# Mutating a nanobody against a Stage 0 sporulation protein A homolog

The target is a Stage 0 sporulation protein A homolog from Oscillospiraceae, possibly a single domain of it.

Target sequence: MTILVVDDSIFVRQFIKKYLLEINPNIELDFAASGEEGYEIYQEKHPNLIITDLLMPGMGGQEFIEKIRSTDKKTKIVVLTADIQKTVKEEIAQLKVTAFLNKPINKDSIKFISGLVEE

Starting nanobody, numbered sequentially rather than by an antibody scheme: QVQLVESGGGSVQAGGSLRLSCAASGYTYSIIDMAWFRQAPGKGDERVAVIRVSDDATNYADSVKGRFTISQDNAKNTVYLQMNSLKPEDTALYYCASFPLISSGILKINWGQGTQVTVSS

Predicted structure:
Amino acid sequence: MTILVVDDSIFVRQFIKKYLLEINPNIELDFAASGEEGYEIYQEKHPNLIITDLLMPGMGGQEFIEKIRSTDKKTKIVVLTADIQKTVKEEIAQLKVTAFLNKPINKDSIKFISGLVEE
Amino acid sequence: QVQLVESGGGSVQAGGSLRLSCAASGYTYSIIDMAWFRQAPGKGDERVAVIRVSDDATNYADSVKGRFTISQDNAKNTVYLQMNSLKPEDTALYYCASFPLISSGILKINWGQGTQVTVSS
């Protein structure tokens, strides 16, 4: 099971790595710090689940998801958000996202991610 | 396991009406919103209508406002889309979505498979 994590915060990436692997050490994790790097890894690795932040320098999360959805309607996408605003959530939902998680991410979020990738 | 099953699609002449249903099952509680989306051939997905489960507050896409009505029957766990004055450009796969709050800070979106609506001129 392969998860791609796209977030420019090293703390977020390391938190996910630590606690996901504690729950299921067989999960393969790839990390990107930007939408551009994330898209490159997506094309190479074909992950089962993508976790992405929205606010990143350069290509943000919405543009990243749009590029994926131009050819792929099925890959599960989880969006990390610091503030759930109705308009942003509604626009992103049109891109067939799977879930939204509030930041700061916590162990309940990790448990949810682990269950989702195993679906 | 949450399941959403759409029904009521079909073929109709322009100016006609159809009523779509989306029956939900397998819920653990606390659904915030229900919505209808559509995908026309060669186009991106469009959010058509949203209803807030708690108070029936609604929101519509400009393209359907005044012609379509979303409603719910909480006793049957069902949401409806009444579509009147149908136009050929309303031809699409219509699907519903539910927005349950799984826990504080986690909003999972459940997607239905859809029902086809075809409007001929």
């Amino acid at each position: 099971m392969t998860i791609l994590v796209v977030d420019d915060s090293i703390f977020v990436r390391q938190f996910i790595k630590k606690y996901l692997l504690e729950i299921n050490p067989n999960i393969e994790l790839d990390f990107a710090a930007s939408g551009e790097e994330g898209y490159e890894i997506y094309q190479e690795k074909h992950p089962n689940l993508i976790i992405t932040d929205l606010l990143m320098p350069g290509m943000g999360g919405q543009e990243f998801i749009e590029k994926i959805r131009s050819t792929d309607k099925k890959t599960k996408i989880v969006v990390l958000t610091a503030d759930i605003q109705k308009t942003v959530k509604e626009e992103i939902a049109q891109l067939k996202v799977t879930a939204f998680l509030n930041k700061p991410i916590n162990k309940d979020s990790i448990k949810f991610i682990s269950g989702l990738v195993e679906e | 396991q949450v399941q959403l099953v759409e029904s009521g699609g079909g073929s109709v002449q322009a100016g006609g009406s159809l009523r779509l249903s989306c029956a939900a099952s397998g819920y653990t509680y606390s659904i915030i919103d229900m919505a209808w989306f559509r995908q026309a051939p060669g186009k991106g997905d469009e959010r058509v209508a949203v209803i807030r489960v708690s108070d029936d507050a609604t929101n519509y896409a400009d393209s359907v406002k005044g012609r379509f009505t979303i409603s719910q029957d909480n006793a049957k766990n069902t949401v409806y889309l009444q579509m009147n004055s149908l136009k050929p450009e309303d031809t699409a796969l219509y699907y519903c979505a539910s927005f349950p709050l799984i826990s504080s800070g986690i909003l999972k979106i459940n997607w239905g498979q859809g029902t086809q609506v075809t409007v001929s001129s």

All structures and outcomes here are computed rather than measured, and real binding may differ.

1. I109E changes a CDR3 isoleucine that lies against target Phe100 and makes a main-chain hydrogen bond with target Thr98. Against the starting design, predicted binding is far worse. The variant cannot be placed reliably on the target, probably because a carboxylate is costly to strip of water and gains little beside a phenyl ring.

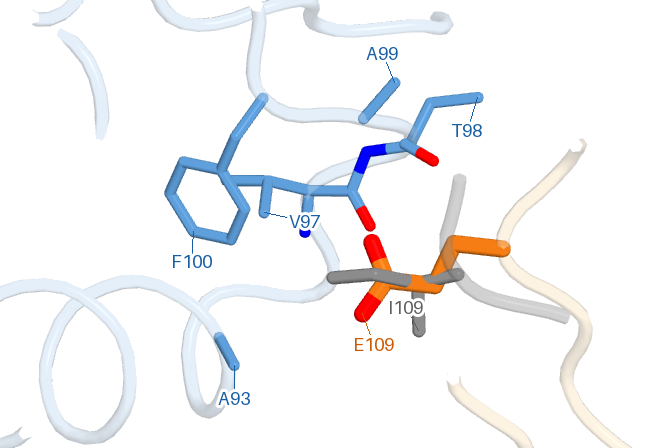
I109E overlaid on the earlier pose, with the old side chain in gray, the new in orange, and target residues including Thr98 and Phe100 in blue. Throughout, dashed lines are the polar contacts of just the one model drawn; a bond that most other predictions lack is treated as absent in the text.

2. F99D replaces a CDR3 phenylalanine that has no persistent contact with the target. It leaves the nanobody a much weaker binder in the prediction. Again no reliable complex emerges, and direct contacts do not explain why. The ring may support the loop's conformation, or a charge may be unwelcome this near the interface.

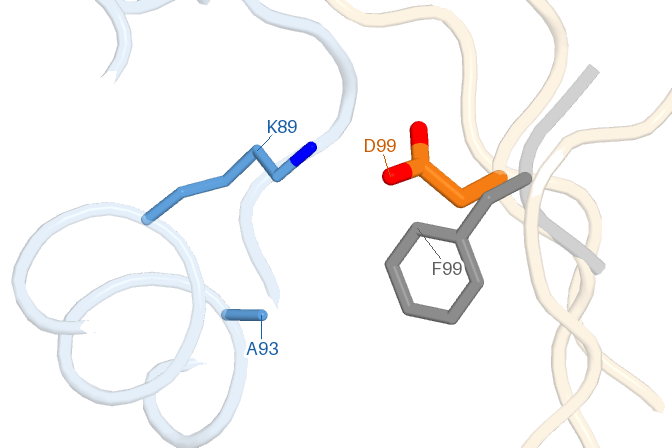
F99D overlaid on the earlier pose, near target Lys89 and Ala93.

3. L107V shortens a CDR3 residue whose backbone pairs with that of target Phe100. The mutation is about neutral for predicted binding and is not kept. Valine retains the hydrogen bond and meets target Ile84, Val88 and Phe100, while binder Phe37 and Phe99 reach target Ala93. A smaller aliphatic group apparently serves this hydrophobic patch about as well.

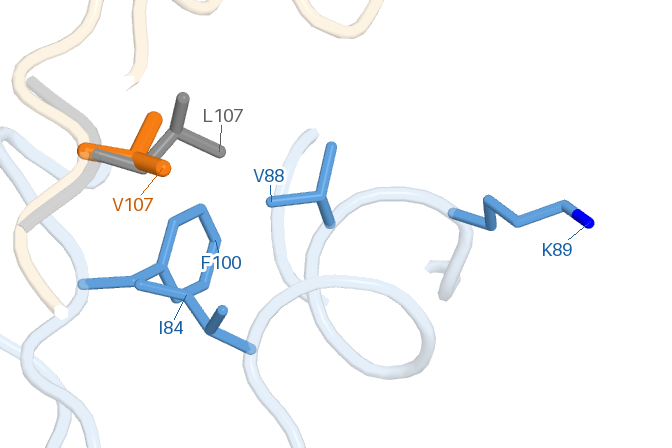
L107V among target Ile84, Val88 and Phe100.

4. I109F puts an aromatic ring where the binder's isoleucine rests on target Phe100. The calculation predicts weakened binding. Phenylalanine keeps the backbone bond to target Thr98 and spreads across target Val88, Val97, Thr98, Ala99 and Phe100. Touching more is evidently different from fitting better, and the ring may be too bulky for a site where the two backbones run so close.

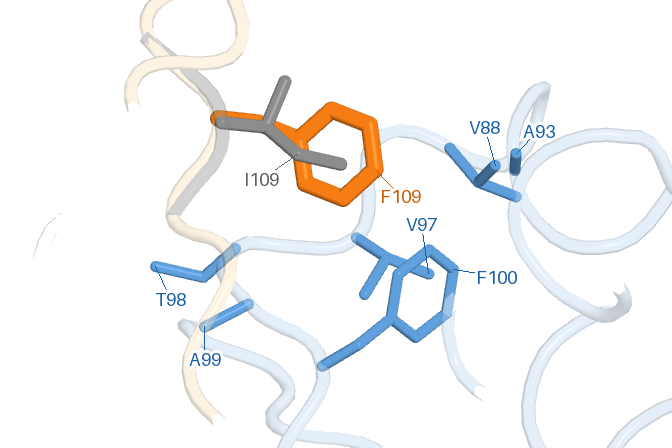
I109F beside target Val88, Val97, Thr98 and Phe100.

5. I106V trims a CDR3 side chain that contacts target Leu101, Asp108 and Phe112. The variant shows poorer predicted binding, so the starting design remains the running best. Valine still reaches Leu101 and Phe112 but loses Asp108. Isoleucine's extra carbon probably helps fill the space between the target's strand and helix.

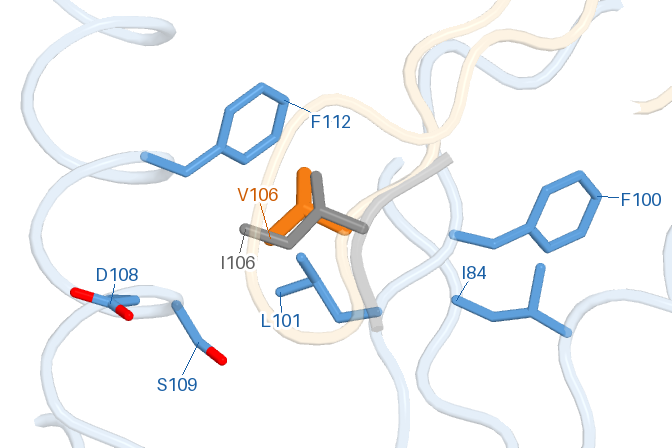
I106V facing target Leu101, Asp108 and Phe112.

6. G105N adds a side chain to a CDR3 glycine that bonds, backbone to backbone, with target Asn102. What it produces is tighter predicted binding, and it becomes the running best. The new asparagine keeps that bond, lies against Asn102 and makes a further hydrogen bond to it, and binder Ser104 gains a backbone bond there too. Matching one amide with another likely secures this end of the paired segment.

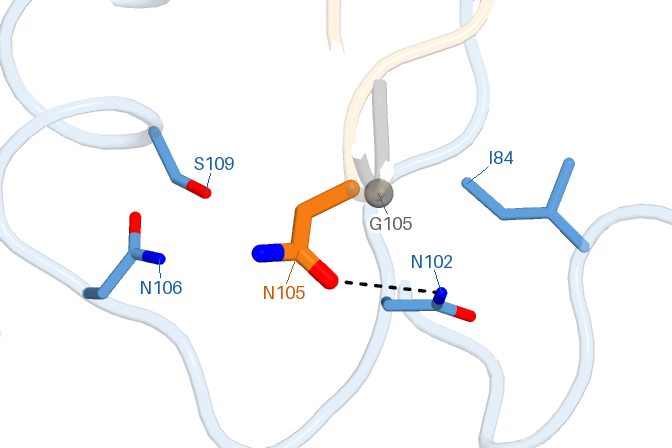
G105N near target Asn102 and Asn106.

7. N105Q+I106Y+I109W enlarges three binder residues, which contact target Asn102, Leu101 with Phe112, and Thr98 with Phe100, respectively. Compared with the running best, predicted binding is far worse. There is no trustworthy arrangement from which to read new contacts. Crowding along the paired backbones is plausible, given I109F, but no single mutation can be blamed.

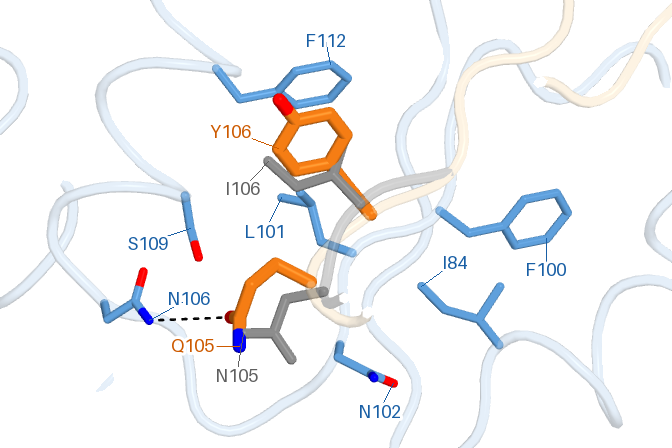
N105Q and I106Y with target Leu101, Asn102 and Phe112.

8. I32L alters a CDR1 residue that only grazes target Gln85. It leaves the nanobody an about equally good binder in the model and is not retained. Leucine brushes target Gln85 and Val88, presumably too lightly for its different branching to matter.

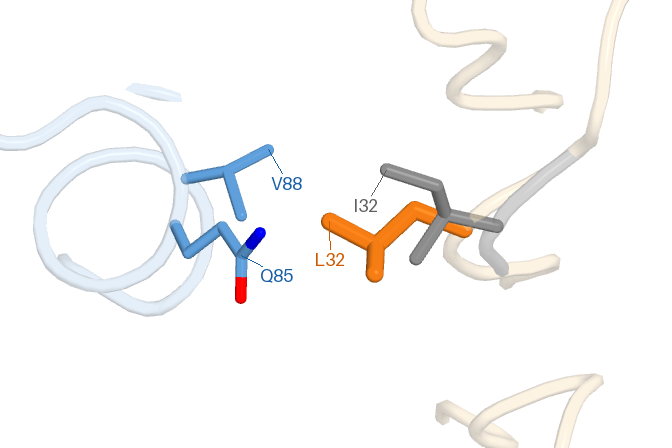
I32L near target Gln85 and Val88.

9. F99Q+N105D+L107V changes binder Phe99, which now rests on target Val88, along with Asn105, bonded to target Asn102, and Leu107, now against target Ile84 and Val88. The combination is unfavorable for predicted binding. The new aspartate and valine preserve their predecessors' contacts, but glutamine holds none, and binder Arg47 loses its bonds to the backbone of target Val88 and Lys89. Binder Arg52 is no longer close to the like-charged Lys89, yet this does not compensate. Since L107V alone is neutral, loss of the ring is a reasonable suspect, though it is not isolated here.

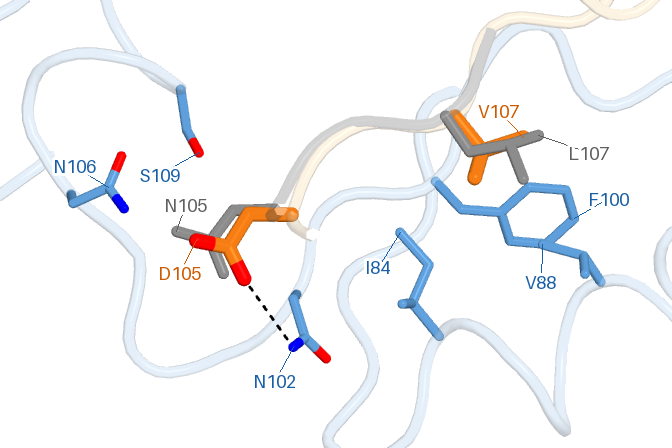
L107V and N105D with target Val88, Phe100 and Asn102.

10. K108R exchanges a CDR3 lysine that lies on target Phe112 and forms a salt bridge with target Glu119. The calculation predicts strengthened binding, and the mutation joins G105N in the running best. Arginine has the same partners, so the contacts alone do not explain the gain. Its flat guanidinium group may suit both the ring and the carboxylate better.

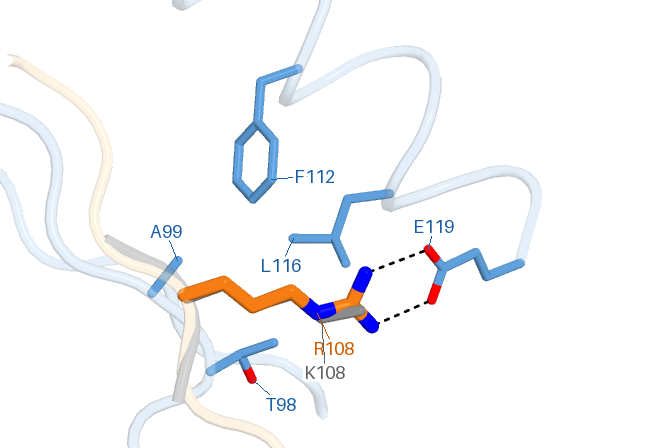
K108R beside target Phe112, Leu116 and Glu119.

11. N105Y+I106M+I109L replaces the binder's asparagine at target Asn102 and its isoleucines at target Leu101 and Phe112 and at target Val97 and Phe100. The variant shows much poorer predicted binding. Tyrosine reaches target Asn106 and bonds to target Asp108, but gives up the side-chain bond to Asn102. Methionine keeps the same neighbors, and leucine shifts its packing from Val97 to target Thr98. The backbone pairing survives, which suggests a problem of side-chain fit at one or more of these sites.

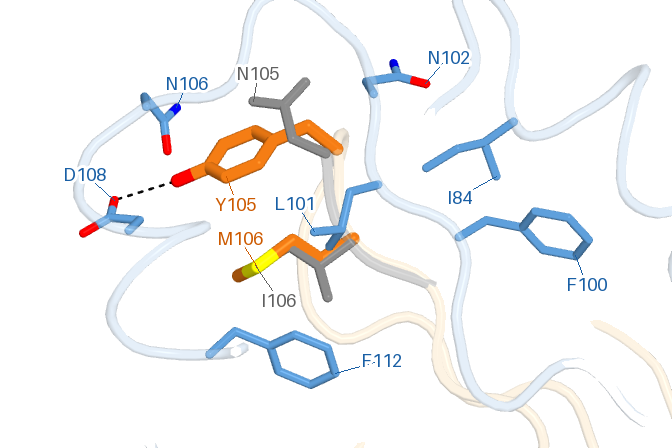
N105Y and I106M with target Leu101, Asn102, Asp108 and Phe112.

12. L107G removes the binder side chain that covers target Ile84, Val88 and Phe100. The result is far weaker predicted binding. Glycine keeps only the main-chain bond to Phe100, and although binder Ile102 now meets Ile84, binder Arg47 loses its bonds to target Val88, Glu90 and Gln94. Since valine is tolerated, the site seems to need some hydrophobic bulk, and glycine may also loosen the strand.

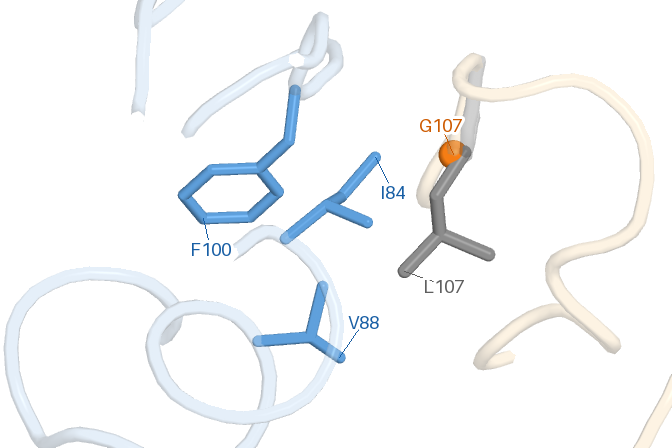
L107G opposite target Ile84, Val88 and Phe100.

13. I102L changes a CDR3 residue in marginal contact with target Phe112. Predicted binding is roughly equivalent to that of the running best, which stays as it is. Leucine settles more fully against the ring, but this peripheral contact appears to add little.

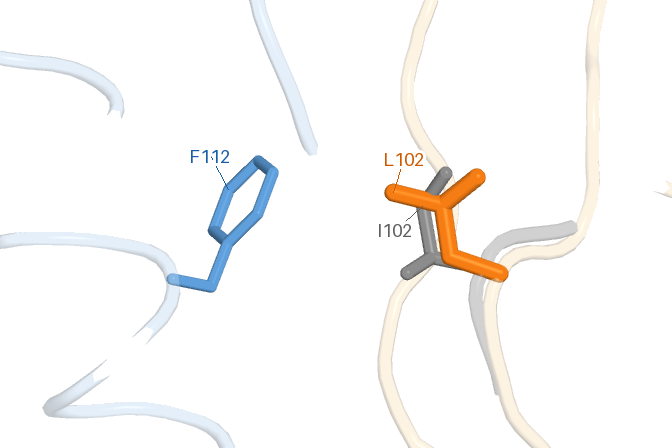
I102L next to target Phe112.

14. Y29F takes the hydroxyl off a CDR1 tyrosine that has no lasting target contact. The nanobody is expected to bind about as well as before, and the tyrosine stays. Phenylalanine does not engage the target either, which probably accounts for the indifference.

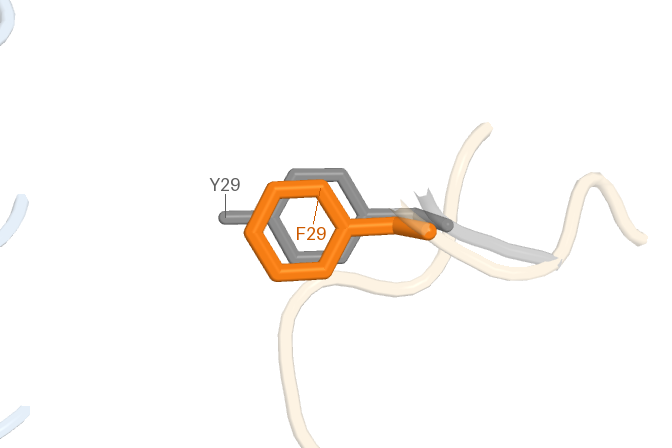
Y29F, with no target residue near enough to draw.

15. F99N+S104H+I106P replaces binder residues that contact target Val88, Asn102, and Leu101 with Phe112, respectively. The set is strongly unfavorable for predicted binding. Asparagine lets go of Val88, histidine merely skims target Ile84, and proline retains isoleucine's partners. Binder Asn105 gains contacts with Ile84 and the Asn102 backbone, while binder Arg47 loses its bonds to target Val88, Glu90 and Gln94. Proline may distort the strand, and a polar residue at binder position 99 again accompanies a loss, but these effects cannot be separated.

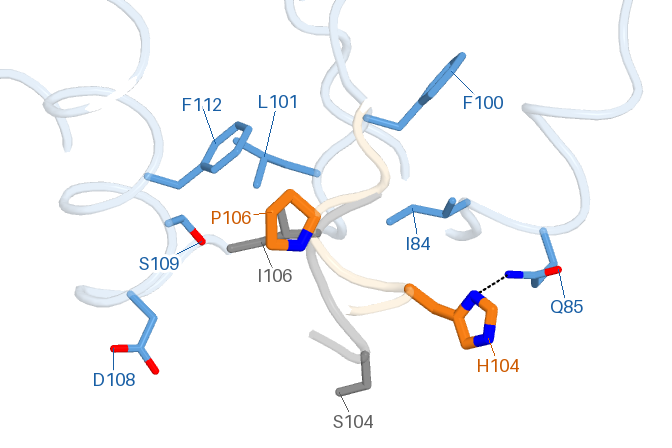
I106P and S104H with target Ile84, Leu101 and Phe112.

16. I106G strips away the binder side chain seated on target Leu101 and Phe112. The calculation predicts greatly weakened binding. Glycine has only glancing contact with target Ile84, Phe100 and Leu101. Binder Arg108 picks up target Leu116, but Asn105 loses its side-chain bond to target Asn102, and Arg47 its bonds to target Val88 and Glu90. Together with I106V, this suggests that the penalty grows as the hydrophobic anchor shrinks.

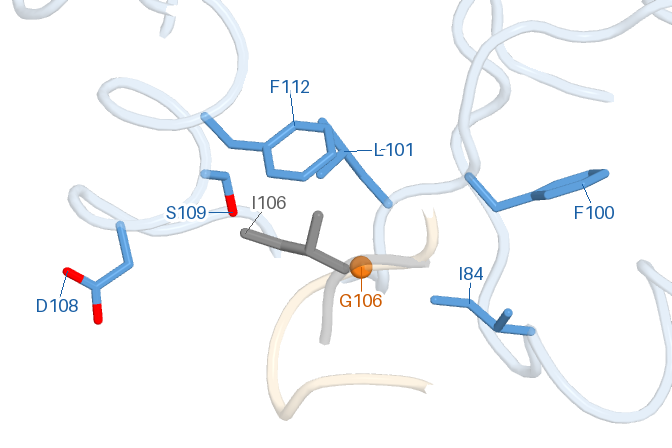
I106G facing target Phe100, Leu101 and Phe112.

17. I32E+P100V+L101F changes one CDR1 and two CDR3 residues, none in consistent contact with the target. The variant shows better predicted binding, and all three mutations enter the running best. Binder Phe101 now lies against target Ile84, while the glutamate and valine make no stable contact. The ring may extend the hydrophobic interface, and removing proline may let the loop adjust, but the credit belongs to the set.

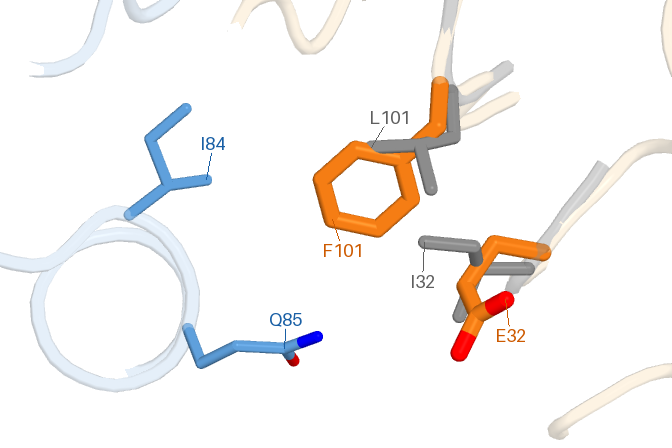
L101F and I32E near target Ile84 and Gln85.

18. N105D puts a carboxylate in place of the binder amide that bonds to target Asn102. Predicted binding is essentially unaltered, and asparagine is retained. Aspartate keeps the Asn102 interactions and adds a hydrogen bond to target Asn106, while binder Ser104 regains its backbone bond to Asn102. A short hydrogen-bonding side chain seems sufficient, charged or not, which strengthens the suspicion of F99Q in variant 9.

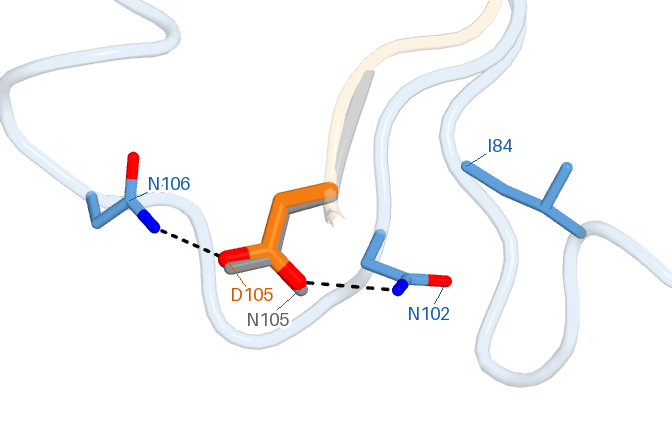
N105D beside target Asn102 and Asn106.

19. S104H+L107Y+I109L changes binder Ser104, lightly touching target Ile84 and Asn102, together with Leu107 on target Ile84, Val88 and Phe100, and Ile109 on target Phe100. Against the running best, predicted binding is worse. The new residues keep much the same partners, with leucine also leaning on target Thr98, and binder Ile102 meets target Phe112. However, binder Phe99 leaves Val88, and binder Arg47 loses its bonds to the Val88 and Glu90 backbone. The larger tyrosine may displace these neighbors, although the other mutations could contribute.

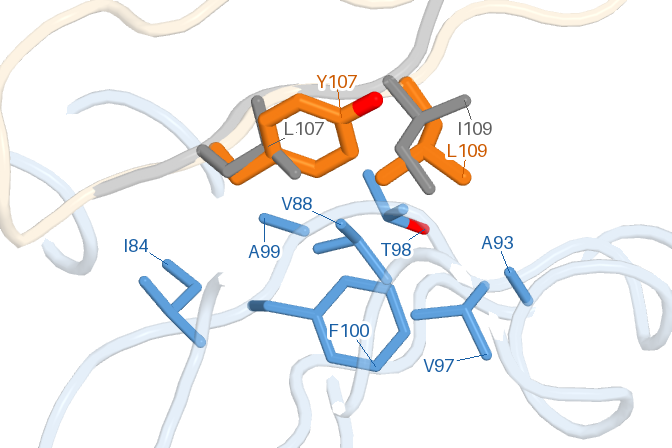
L107Y and I109L with target Ile84, Val88, Thr98 and Phe100.

The best design overall is variant 17, which carries I32E+P100V+L101F+G105N+K108R. It is predicted to bind far better than the starting nanobody, and its interface is modelled with confidence.

Final sequence: QVQLVESGGGSVQAGGSLRLSCAASGYTYSIEDMAWFRQAPGKGDERVAVIRVSDDATNYADSVKGRFTISQDNAKNTVYLQMNSLKPEDTALYYCASFVFISSNILRINWGQGTQVTVSS

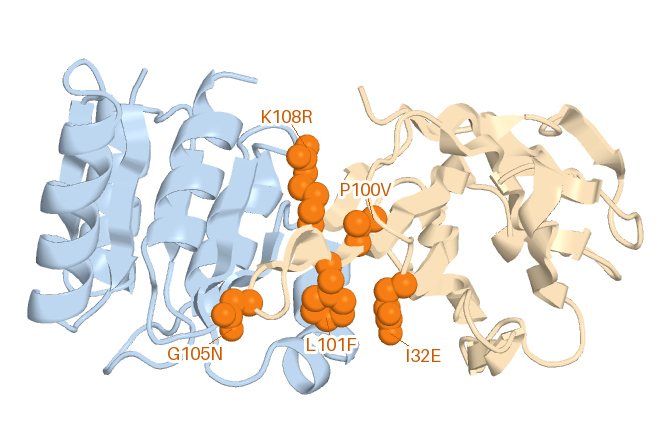
The final complex, with the target in pale blue, the binder in pale orange and the side chains that differ from the start as orange spheres.

For this target, the predictions favor a CDR3 that runs alongside a target strand, with the backbones of binder residues 105, 107 and 109 bonded to target Asn102, Phe100 and Thr98. Binder position 105 does best with a short polar side chain, asparagine or aspartate, directed at Asn102. Position 106 prefers isoleucine against target Leu101 and Phe112, and position 107 takes leucine or valine over target Ile84, Val88 and Phe100. At 108, arginine is favored over lysine for target Phe112 and Glu119, and at 109 nothing tried matches isoleucine.

Around that strand, the favored design sets binder Phe99 on target Val88 and binder Phe101 on target Ile84, the latter tested only alongside I32E and P100V. The framework also takes part, though no variant mutates it: Phe37 meets target Gln94, Asp45 pairs with target Lys73, Tyr95 and Trp111 lie against target Lys96, and Arg47 bonds to the target backbone.

The predictions argue against an acidic residue at binder position 99 or 109, glycine at 106 or 107, even modest trimming at 106, and an aromatic ring at 109. Combinations that put a polar residue at 99 or add bulk along the strand also fare poorly. What they favor is intact backbone pairing, supported by aliphatic side chains of the right size and well-matched polar partners.